Fitting a nanobody to a strand-and-loop surface of a Planctomyces protein

The chemical problem at this site is that nonpolar and charged groups lie close together. The target's strands present methionine, leucines and long lysine side chains, while the neighboring loops offer prolines, a glutamate and backbone groups available for hydrogen bonding. A binder has to cover the greasy parts without leaving the polar ones buried and unpaired.

The target is the carboxypeptidase regulatory-like domain-containing protein of Planctomyces sp. SH-PL14, possibly just one domain of it, and the binder is a nanobody. All structures and binding outcomes here are computed, and none is measured.

Target sequence: MRGLQVLLAAVVACSVGCGGGEPKDKPPLAPVQGKLVQKGAPLANAMVEFMPESGAPSTATSDGQGAFELTYRDGSKGAKIGPHKVKVTVGGIIPAPMDPNAPPPAPPKPPTLYLIPEPVQVKEGENTLEITVPEKGQPG

Starting nanobody: QVQLVESGGGLVQAEGSLRLSCLVSGDIISFSDMGWYRQAPGKQREFVARISLFDNTEYADSVRGRFTISKDNSKKTLYLQMGSLQPEDTAVYYCRLVVYRDYWGQGTQVTVSS

In silico complex, binder last:
């Protein structure tokens, strides 16, 4: 049913985004793609999150070659222009539920969290970045 | 696992003040956006205040100017300083931490008598 799917999509967006609702203003975005590298090797299947000074984050999951392309919280490609703190999460992947009313399954084990030490600048125009992930992380 | 433990709630007279604390287990607080939410009886949970990784703060209109959110990463604690309390502020207050998923505390009761 189309109406039920719309309601469930809205609930999912609220649970993903946060409890406070989205700001009315959409900031200027720039495309961001890159590679995650750790200890000189591509870091695959990791969630990367670019957290701006204000506004919504942009996220991606790295592929088998460590490559990623950011999506802003509303589904648009890119990230807010300006400085970002970058978080990388390895493990703890939670698959989407087949029943949208069911709670998500618990992750099998806690993830490892990494904070990239230097803020990353998202510039106007295309951004192609290599993100070096620290060797040591924190248990999630 | 990550745990959030709220404290500092209680009974206070109108125009009074309370300070809520949320102790976060582990070193995860510096990776997190954090906030306070509240739920009055028979109402939906509502946003109160949020602090970002860059220490930018945001408040619900109903509490702006009266409440102050802050955190201390070295003490692994999120705070909510509540001033000029009114009976409408009576609720269970929940600490929220967002990292790779949402974490919620069990809540602390705040009751404001007239």
């Amino acid at each position: 049913m189309r109406g039920l799917q719309v309601l469930l999509a809205a609930v999912v967006a609220c649970s993903v985004g946060c409890g406070g609702g989205e700001p009315k203003d959409k900031p200027p975005l720039a495309p961001v793609q890159g590679k995650l590298v750790q200890k000189g090797a591509p870091l695959a299947n990791a969630m990367v999150e670019f957290m701006p000074e204000s506004g919504a984050p942009s996220t991606a999951t790295s592929d088998g070659q460590g490559a990623f392309e950011l999506t802003y919280r509303d589904g648009s490609k890119g990230a807010k222009i300006g400085p970002h703190k970058v978080k990388v999460t390895v493990g703890g992947i939670i698959p989407a539920p087949m029943d949208p009313n069911a709670p998500p399954p618990a992750p099998p084990k806690p993830p490892t969290l990494y904070l990239i030490p230097e803020p990353v600048q998202v510039k106007e125009g295309e951004n192609t970045l290599e993100i070096t992930v620290p060797e040591k992380g924190q248990p999630g | 696992q990550v745990q959030l433990v709220e404290s500092g709630g209680g009974l206070v007279q109108a125009e009074g003040s309370l300070r809520l604390s949320c102790l976060v287990s582990g070193d995860i607080i510096s990776f997190s956006d954090m906030g306070w939410y509240r739920q009055a009886p028979g109402k939906q949970r509502e946003f109160v205040a949020r602090i970002s990784l860059f220490d930018n703060t945001e408040y619900a209109d109903s509490v702006r100017g009266r409440f102050t959110i802050s955190k201390d990463n070295s003490k692994k604690t999120l705070y909510l300083q509540m001033g000029s309390l009114q009976p409408e502020d009576t609720a269970v207050y929940y600490c929220r931490l967002v990292v790779y998923r949402d974490y919620w505390g069990q809540g602390t009761q705040v009751t404001v008598s007239s």

Numbering runs sequentially along each chain and follows no antibody scheme. In the starting model, the binder's Ile28 and Phe31 in CDR1, with Val99 in CDR3, gather around target Leu113, and binder Tyr100 lies nearby. In CDR2, Leu53, Phe54 and Asn56 meet a second patch, formed by target Met51 to Glu53, His84 and Lys85. Each variant is made from, and compared with, the best design so far, which I call the parent.

1. D27G removes the side chain of a CDR1 aspartate that only grazes target Gln138. Our model suggests that the swap hinders recognition of the target. The variant cannot be placed reliably, so there are no new contacts to read. Such a light touch hardly explains the loss, although glycine may make the loop more flexible and harder to hold in shape.

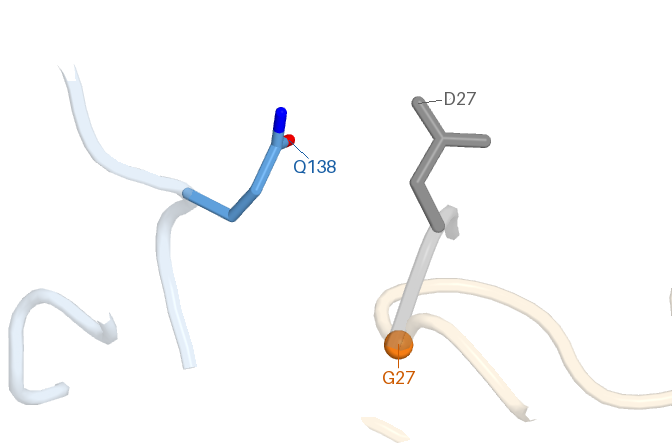
D27G near target Gln138, with the variant laid onto the parent's pose; in the close-ups the old side chain is gray, the new one orange and target residues blue. These views use one predicted model apiece and draw its polar contacts as dashes; a bond that most other predictions lack is treated as absent in the text.

2. Y100V puts a short, branched side chain in place of the CDR3 tyrosine that rests against target Pro111 and Gly140. Our calculations indicate that it disfavors complex formation, and they yield no dependable binding geometry. Proline and glycine make good surfaces for a flat ring, and valine probably lacks the reach to cover both.

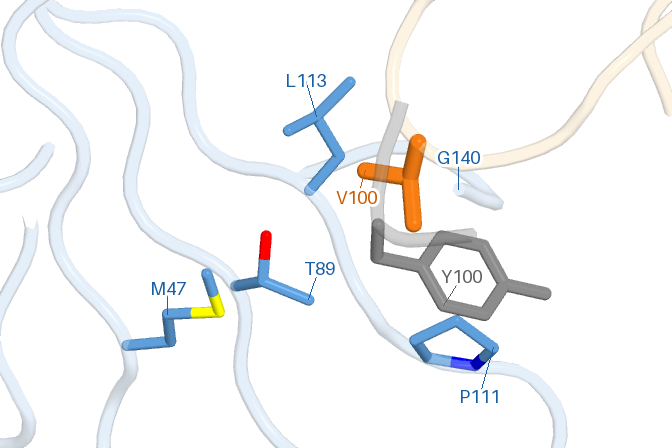
Y100V with target Pro111, Leu113 and Gly140.

3. F54L changes the CDR2 phenylalanine that sits among target Pro52, Glu53, His84 and Lys85. Given this swap, the variant is expected to fall short of the parent in binding. Its position on the target is uncertain. Leucine is still hydrophobic, so I infer that this patch needs something more, perhaps the breadth of a ring.

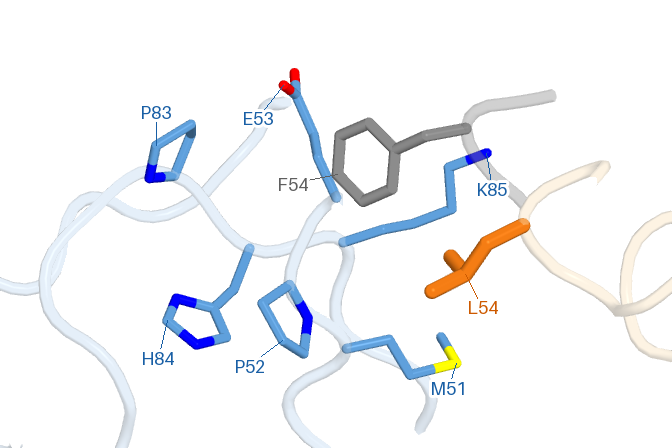
F54L with target Pro52, Glu53, His84 and Lys85.

4. D27H and F54E come together, replacing the aspartate at the edge of target Gln138 and the phenylalanine in the patch around target Pro52 and Lys85. The predicted binding outcome, relative to the parent, is a loss, with no trustworthy pose to inspect. A glutamate at 54 might pair with Lys85, but it also gives up the ring and brings negative charge toward target Glu53. The effects of the two swaps cannot be separated.

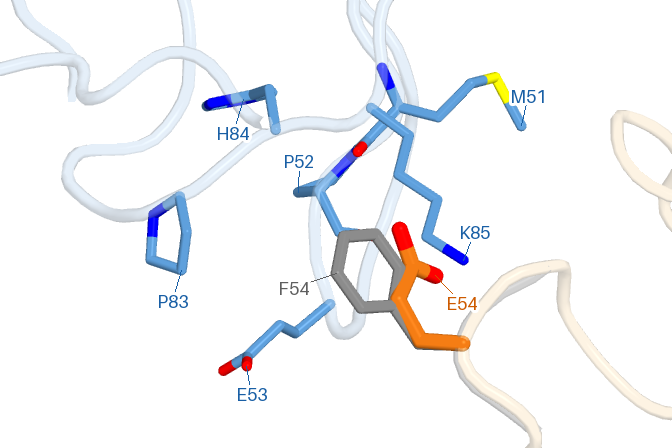
F54E laid onto the parent's pose, with target Pro52, Glu53, His84 and Lys85.

5. I28E introduces a charge in CDR1, where isoleucine leans on target Leu113. With this swap present, the binder's hold is predicted to loosen. The model does not settle on a convincing complex. A carboxylate is costly to strip of water and a leucine offers nothing in return, so position 28 probably needs to stay nonpolar.

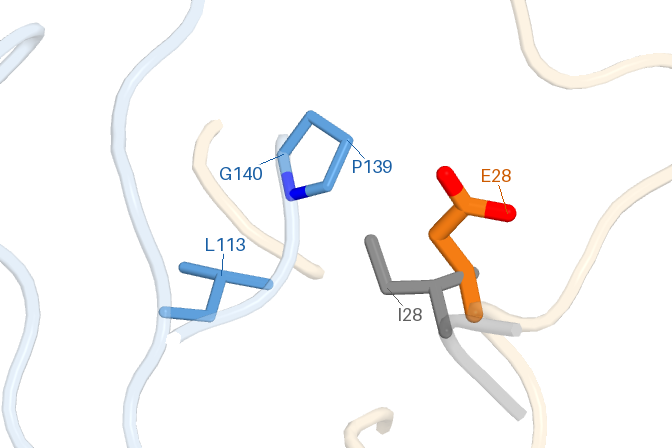
I28E with target Leu113, Pro139 and Gly140.

6. S52I and F54H both fall in CDR2, where the serine just brushes target Glu53 and the phenylalanine contacts Pro52, Glu53, His84 and Lys85. Our model suggests that the pair impairs recognition, and the docking is too uncertain to interpret. Isoleucine puts a greasy group beside an acidic residue, while histidine offers a smaller, more polar ring. Either could be responsible.

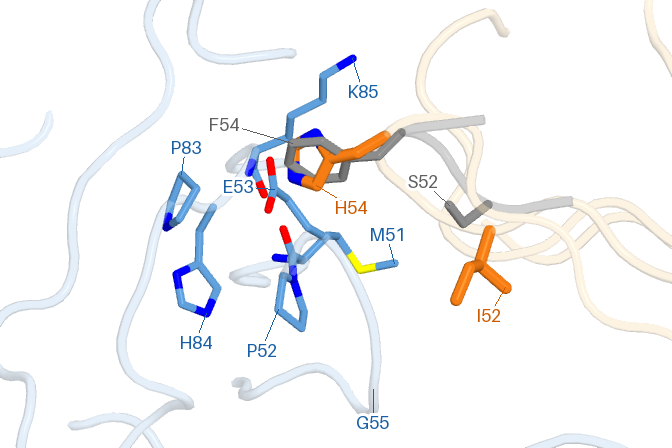
S52I and F54H laid onto the parent's pose, with target Pro52, Glu53, His84 and Lys85.

7. F54H and Y100F alter a ring on each side of the interface, one beside target His84 and Lys85, the other against target Pro111 and Gly140. The calculations indicate that the combination disfavors the complex. Again no reliable pose emerges. Both variants carrying His54 fare poorly, which casts suspicion on it, but it is never tested alone, and the loss of the tyrosine hydroxyl may also matter.

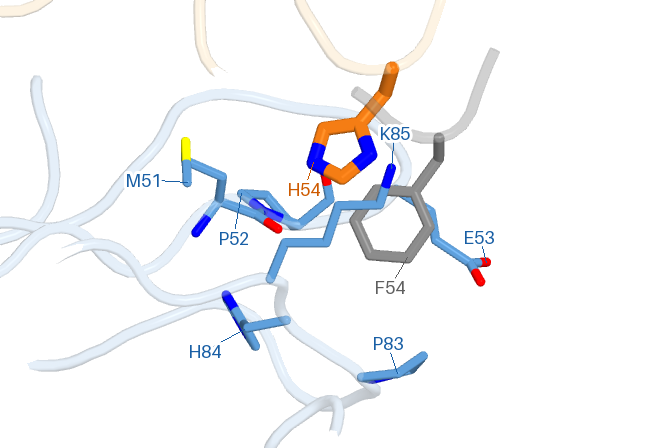
F54H with target Met51, Pro52, Glu53, His84 and Lys85.

8. D27H is now paired with F54L, changing the light contact with target Gln138 and the ring that lies between target Pro52 and Lys85. Given these swaps, the variant is expected to bind less well than the parent. Its placement is unresolved. F54L is unfavorable by itself, so all we learn about His27 is that it does not rescue the leucine.

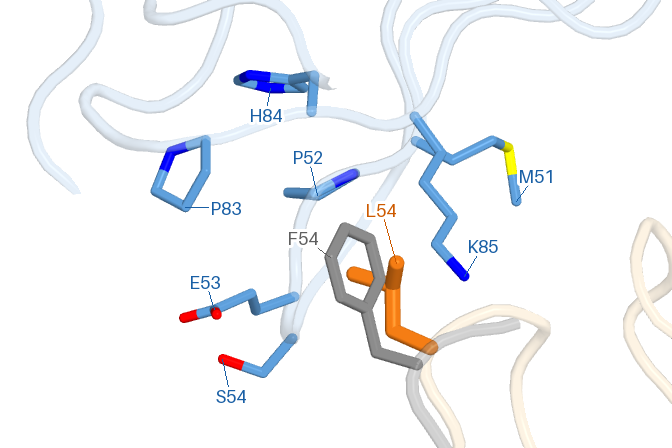
F54L laid onto the parent's pose, with target Pro52, Glu53, His84 and Lys85.

9. F54I offers a β-branched side chain in place of the ring that contacts target Pro52, Glu53, His84 and Lys85. The computed outcome for binding is a loss against the parent, and the complex is poorly defined. Isoleucine and leucine now agree, which suggests that rearranging a medium-sized aliphatic group cannot make up for a broad aromatic face. The parent is still the starting design.

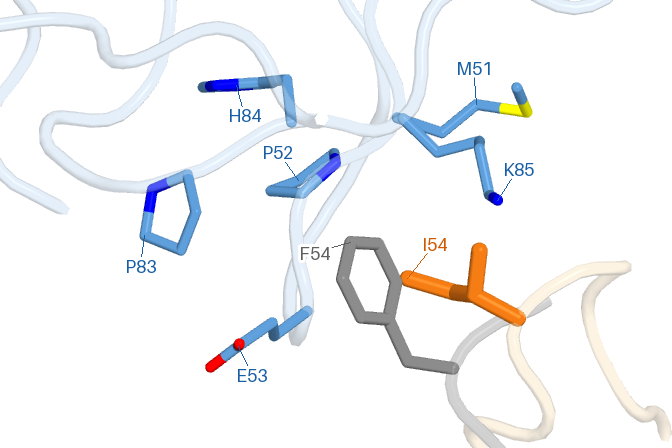
F54I with target Pro52, Glu53, His84 and Lys85.

10. S52N lengthens the CDR2 serine that makes only glancing contact with target Glu53. With this swap present, the binder's hold is predicted to tighten greatly. Asn52 forms a hydrogen bond to the backbone of Glu53, and the nanobody shifts on the target. The amide probably reaches a partner that the short serine cannot, securing a loop that binder Asn56 also engages. This single swap is carried forward, and the variant becomes the parent.

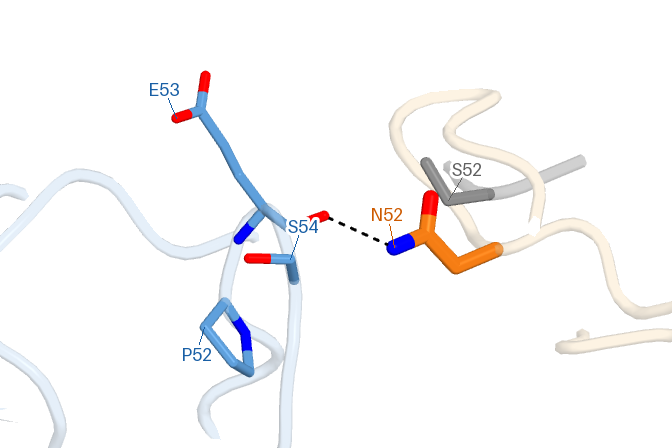
S52N with target Pro52, Glu53 and Ser54.

11. I28V and F54W trim one side chain and enlarge another. In the new parent, Ile28 touches target Leu113 and Gly140, and Phe54 still meets Pro52, Glu53, His84 and Lys85. Our model suggests that the pair enhances recognition. The pose adjusts, and Val28 keeps the same partners. Trp54 retains the phenylalanine's contacts, extends to target Pro83 and Pro119, and hydrogen bonds to the backbone of Met51 and Pro52. The larger ring is the likelier source of the gain, but neither swap is tested alone. Both pass into the parent.

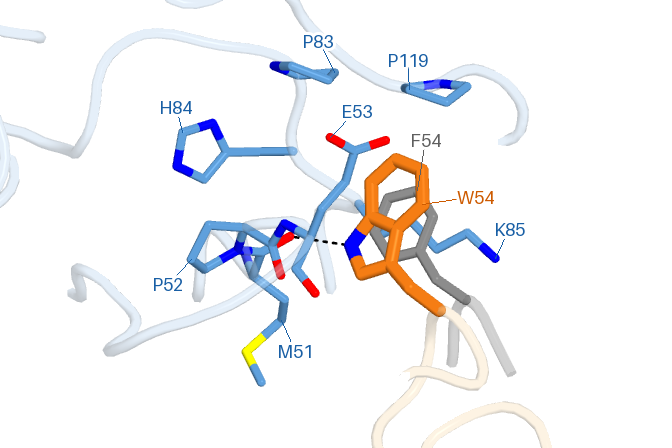
F54W with target Met51, Pro52, Glu53, Pro83, His84, Lys85 and Pro119.

12. W54A cuts back to a methyl group the tryptophan that spans target Pro52, Pro83, His84, Lys85 and Pro119 and bonds to the target backbone. Our calculations indicate that this strongly disfavors complex formation. Ala54 makes only faint contact with Met51, Pro52 and Lys85. As the binder moves, Asn52 loses its hydrogen bond to target Glu53, Tyr100 leaves target Leu113, and binder Asp33 comes near the like charge of target Glu49. The ring therefore seems to anchor the whole pose as well as cover its own patch.

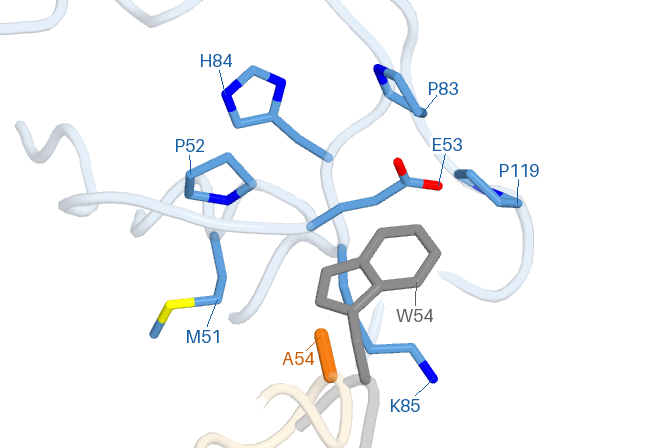
W54A with target Met51, Pro52, Pro83, His84, Lys85 and Pro119.

13. D33K and R96H reverse the charge of a CDR1 aspartate that skims target Met51 and replace a CDR3 arginine with no persistent target contact. Given the pair, the variant is expected to fall short of the parent in binding. Neither new residue engages the target steadily. The pose shifts, however, parting binder Val28 from target Leu113 and binder Leu53 from target Lys87. The local contacts do not explain this, and one or both original residues may help to shape the binding loops.

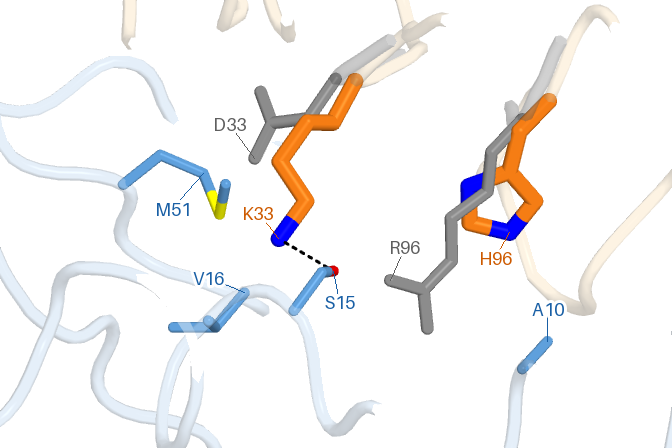
D33K and R96H with target Ala10, Ser15, Val16 and Met51.

14. D102Q neutralizes a CDR3 aspartate that has no lasting contact with the target. The predicted binding outcome, compared with the parent, is about a wash. Gln102 likewise finds no regular partner, so one polar residue probably serves as well as the other here. The parent keeps Asp102.

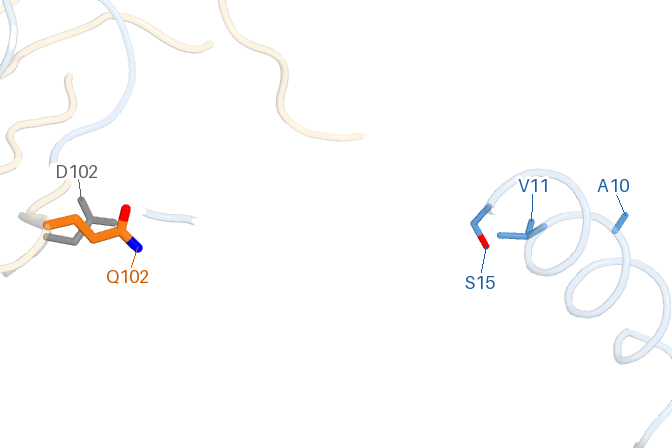
D102Q with target Ala10, Val11 and Ser15.

15. D33F and R101V exchange two charged residues for hydrophobic ones. Asp33 lies at the fringe of target Met51, while Arg101 in CDR3 makes no consistent contact. With both swaps present, the binder's hold is predicted to loosen sharply. Neither Phe33 nor Val101 gains a stable contact, and the displaced binder loses the contacts of Asp27 with target Gln138, Val28 with Leu113, and Leu53 with Lys87. The effect looks indirect. Both variants that replace Asp33 lose ground, but each has a second swap, so the cause remains open.

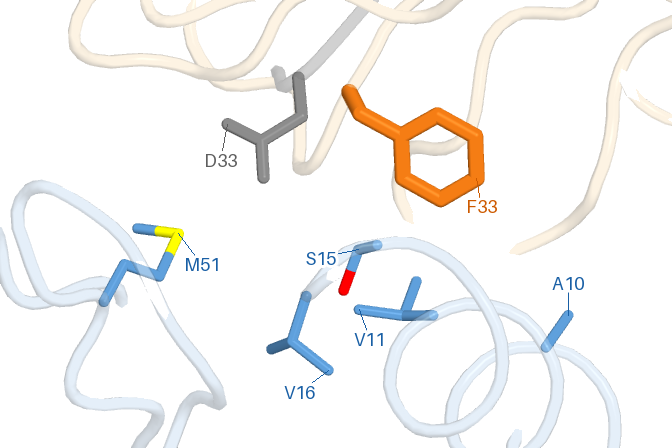
D33F with target Ala10, Val11, Ser15, Val16 and Met51.

16. F31K replaces the CDR1 ring that nestles against target Leu113, Tyr114, Leu115 and Gln138, at a position whose backbone hydrogen bonds to target Lys87. Our model suggests that the swap severely hinders recognition. Lys31 keeps the backbone bond and the Leu115 contact, and it forms a hydrogen bond to Gln138. It gives up Leu113 and Tyr114, though, and binder Val28 also leaves Leu113 as the pose moves. The new polar bond appears to be poor compensation for breaking up a hydrophobic cluster.

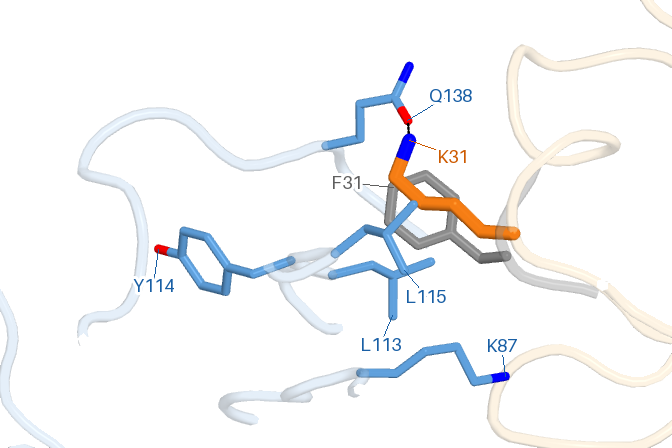
F31K with target Lys87, Leu113, Tyr114, Leu115 and Gln138.

17. Y100R changes the CDR3 tyrosine, which in this parent lies against target Pro111, Leu113 and Gly140 and hydrogen bonds to the Gly140 backbone. The calculations indicate that it strongly disfavors the complex. Arg100 touches Thr89, Pro111 and Leu113 but leaves Gly140, whose backbone now bonds to binder Tyr103. The pose shifts, and binder Val28 and Leu53 lose target Leu113 and Lys87, respectively. Taken with the valine result, this suggests that the tyrosine's shape holds the binder in register in a way that length alone cannot.

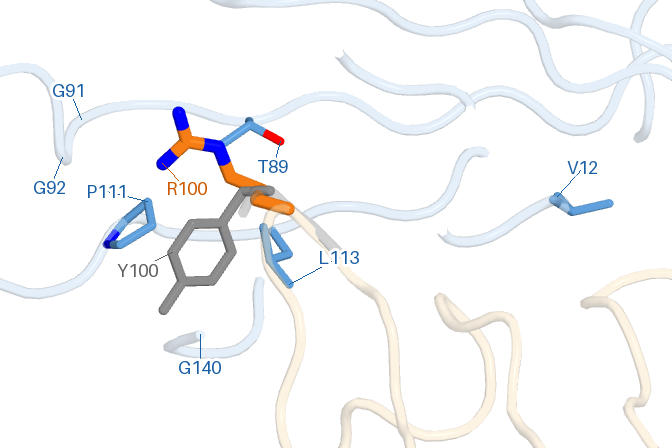
Y100R with target Thr89, Pro111, Leu113 and Gly140.

The best design overall is variant 11, which carries I28V, S52N and F54W. It is predicted to bind far better than the starting nanobody, and its interface is modelled with confidence.

Final nanobody: QVQLVESGGGLVQAEGSLRLSCLVSGDVISFSDMGWYRQAPGKQREFVARINLWDNTEYADSVRGRFTISKDNSKKTLYLQMGSLQPEDTAVYYCRLVVYRDYWGQGTQVTVSS

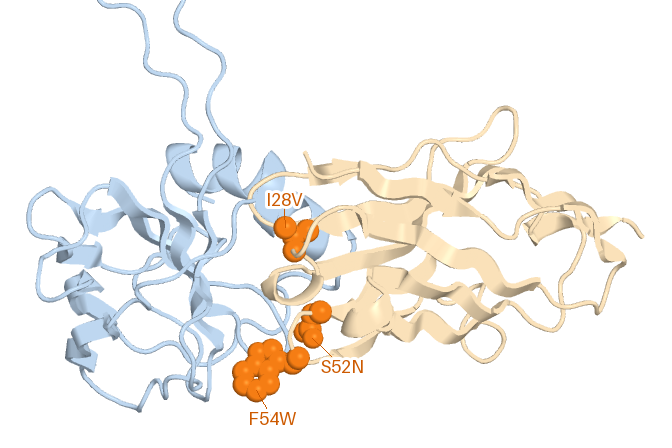
The whole final complex, with the target pale blue, the binder pale orange and the side chains that differ from the start as orange spheres.

The predictions favor a binder that holds two patches of this target at once. In CDR2, they favor a large aromatic residue at 54, with tryptophan in the best design reaching target Pro52, Pro83, Lys85 and Pro119. Asparagine at 52 gives the clearest single gain and joins Asn56 in bonding to the backbone of target Glu53. Around target Leu113, they favor a nonpolar residue at 28, phenylalanine at 31 and tyrosine at 100. Binder Leu53 and Val99, which are never varied, add nonpolar contacts and backbone hydrogen bonds along target Lys85 and Lys87.

The swaps to avoid, on these predictions, are small or aliphatic residues at 54, charges at 28, 31 or 100, valine at 100 and glycine at 27. Binder positions 33, 96 and 101 deserve caution despite their scant contact, because paired changes there disturb the modelled pose, whereas position 102 tolerates glutamine.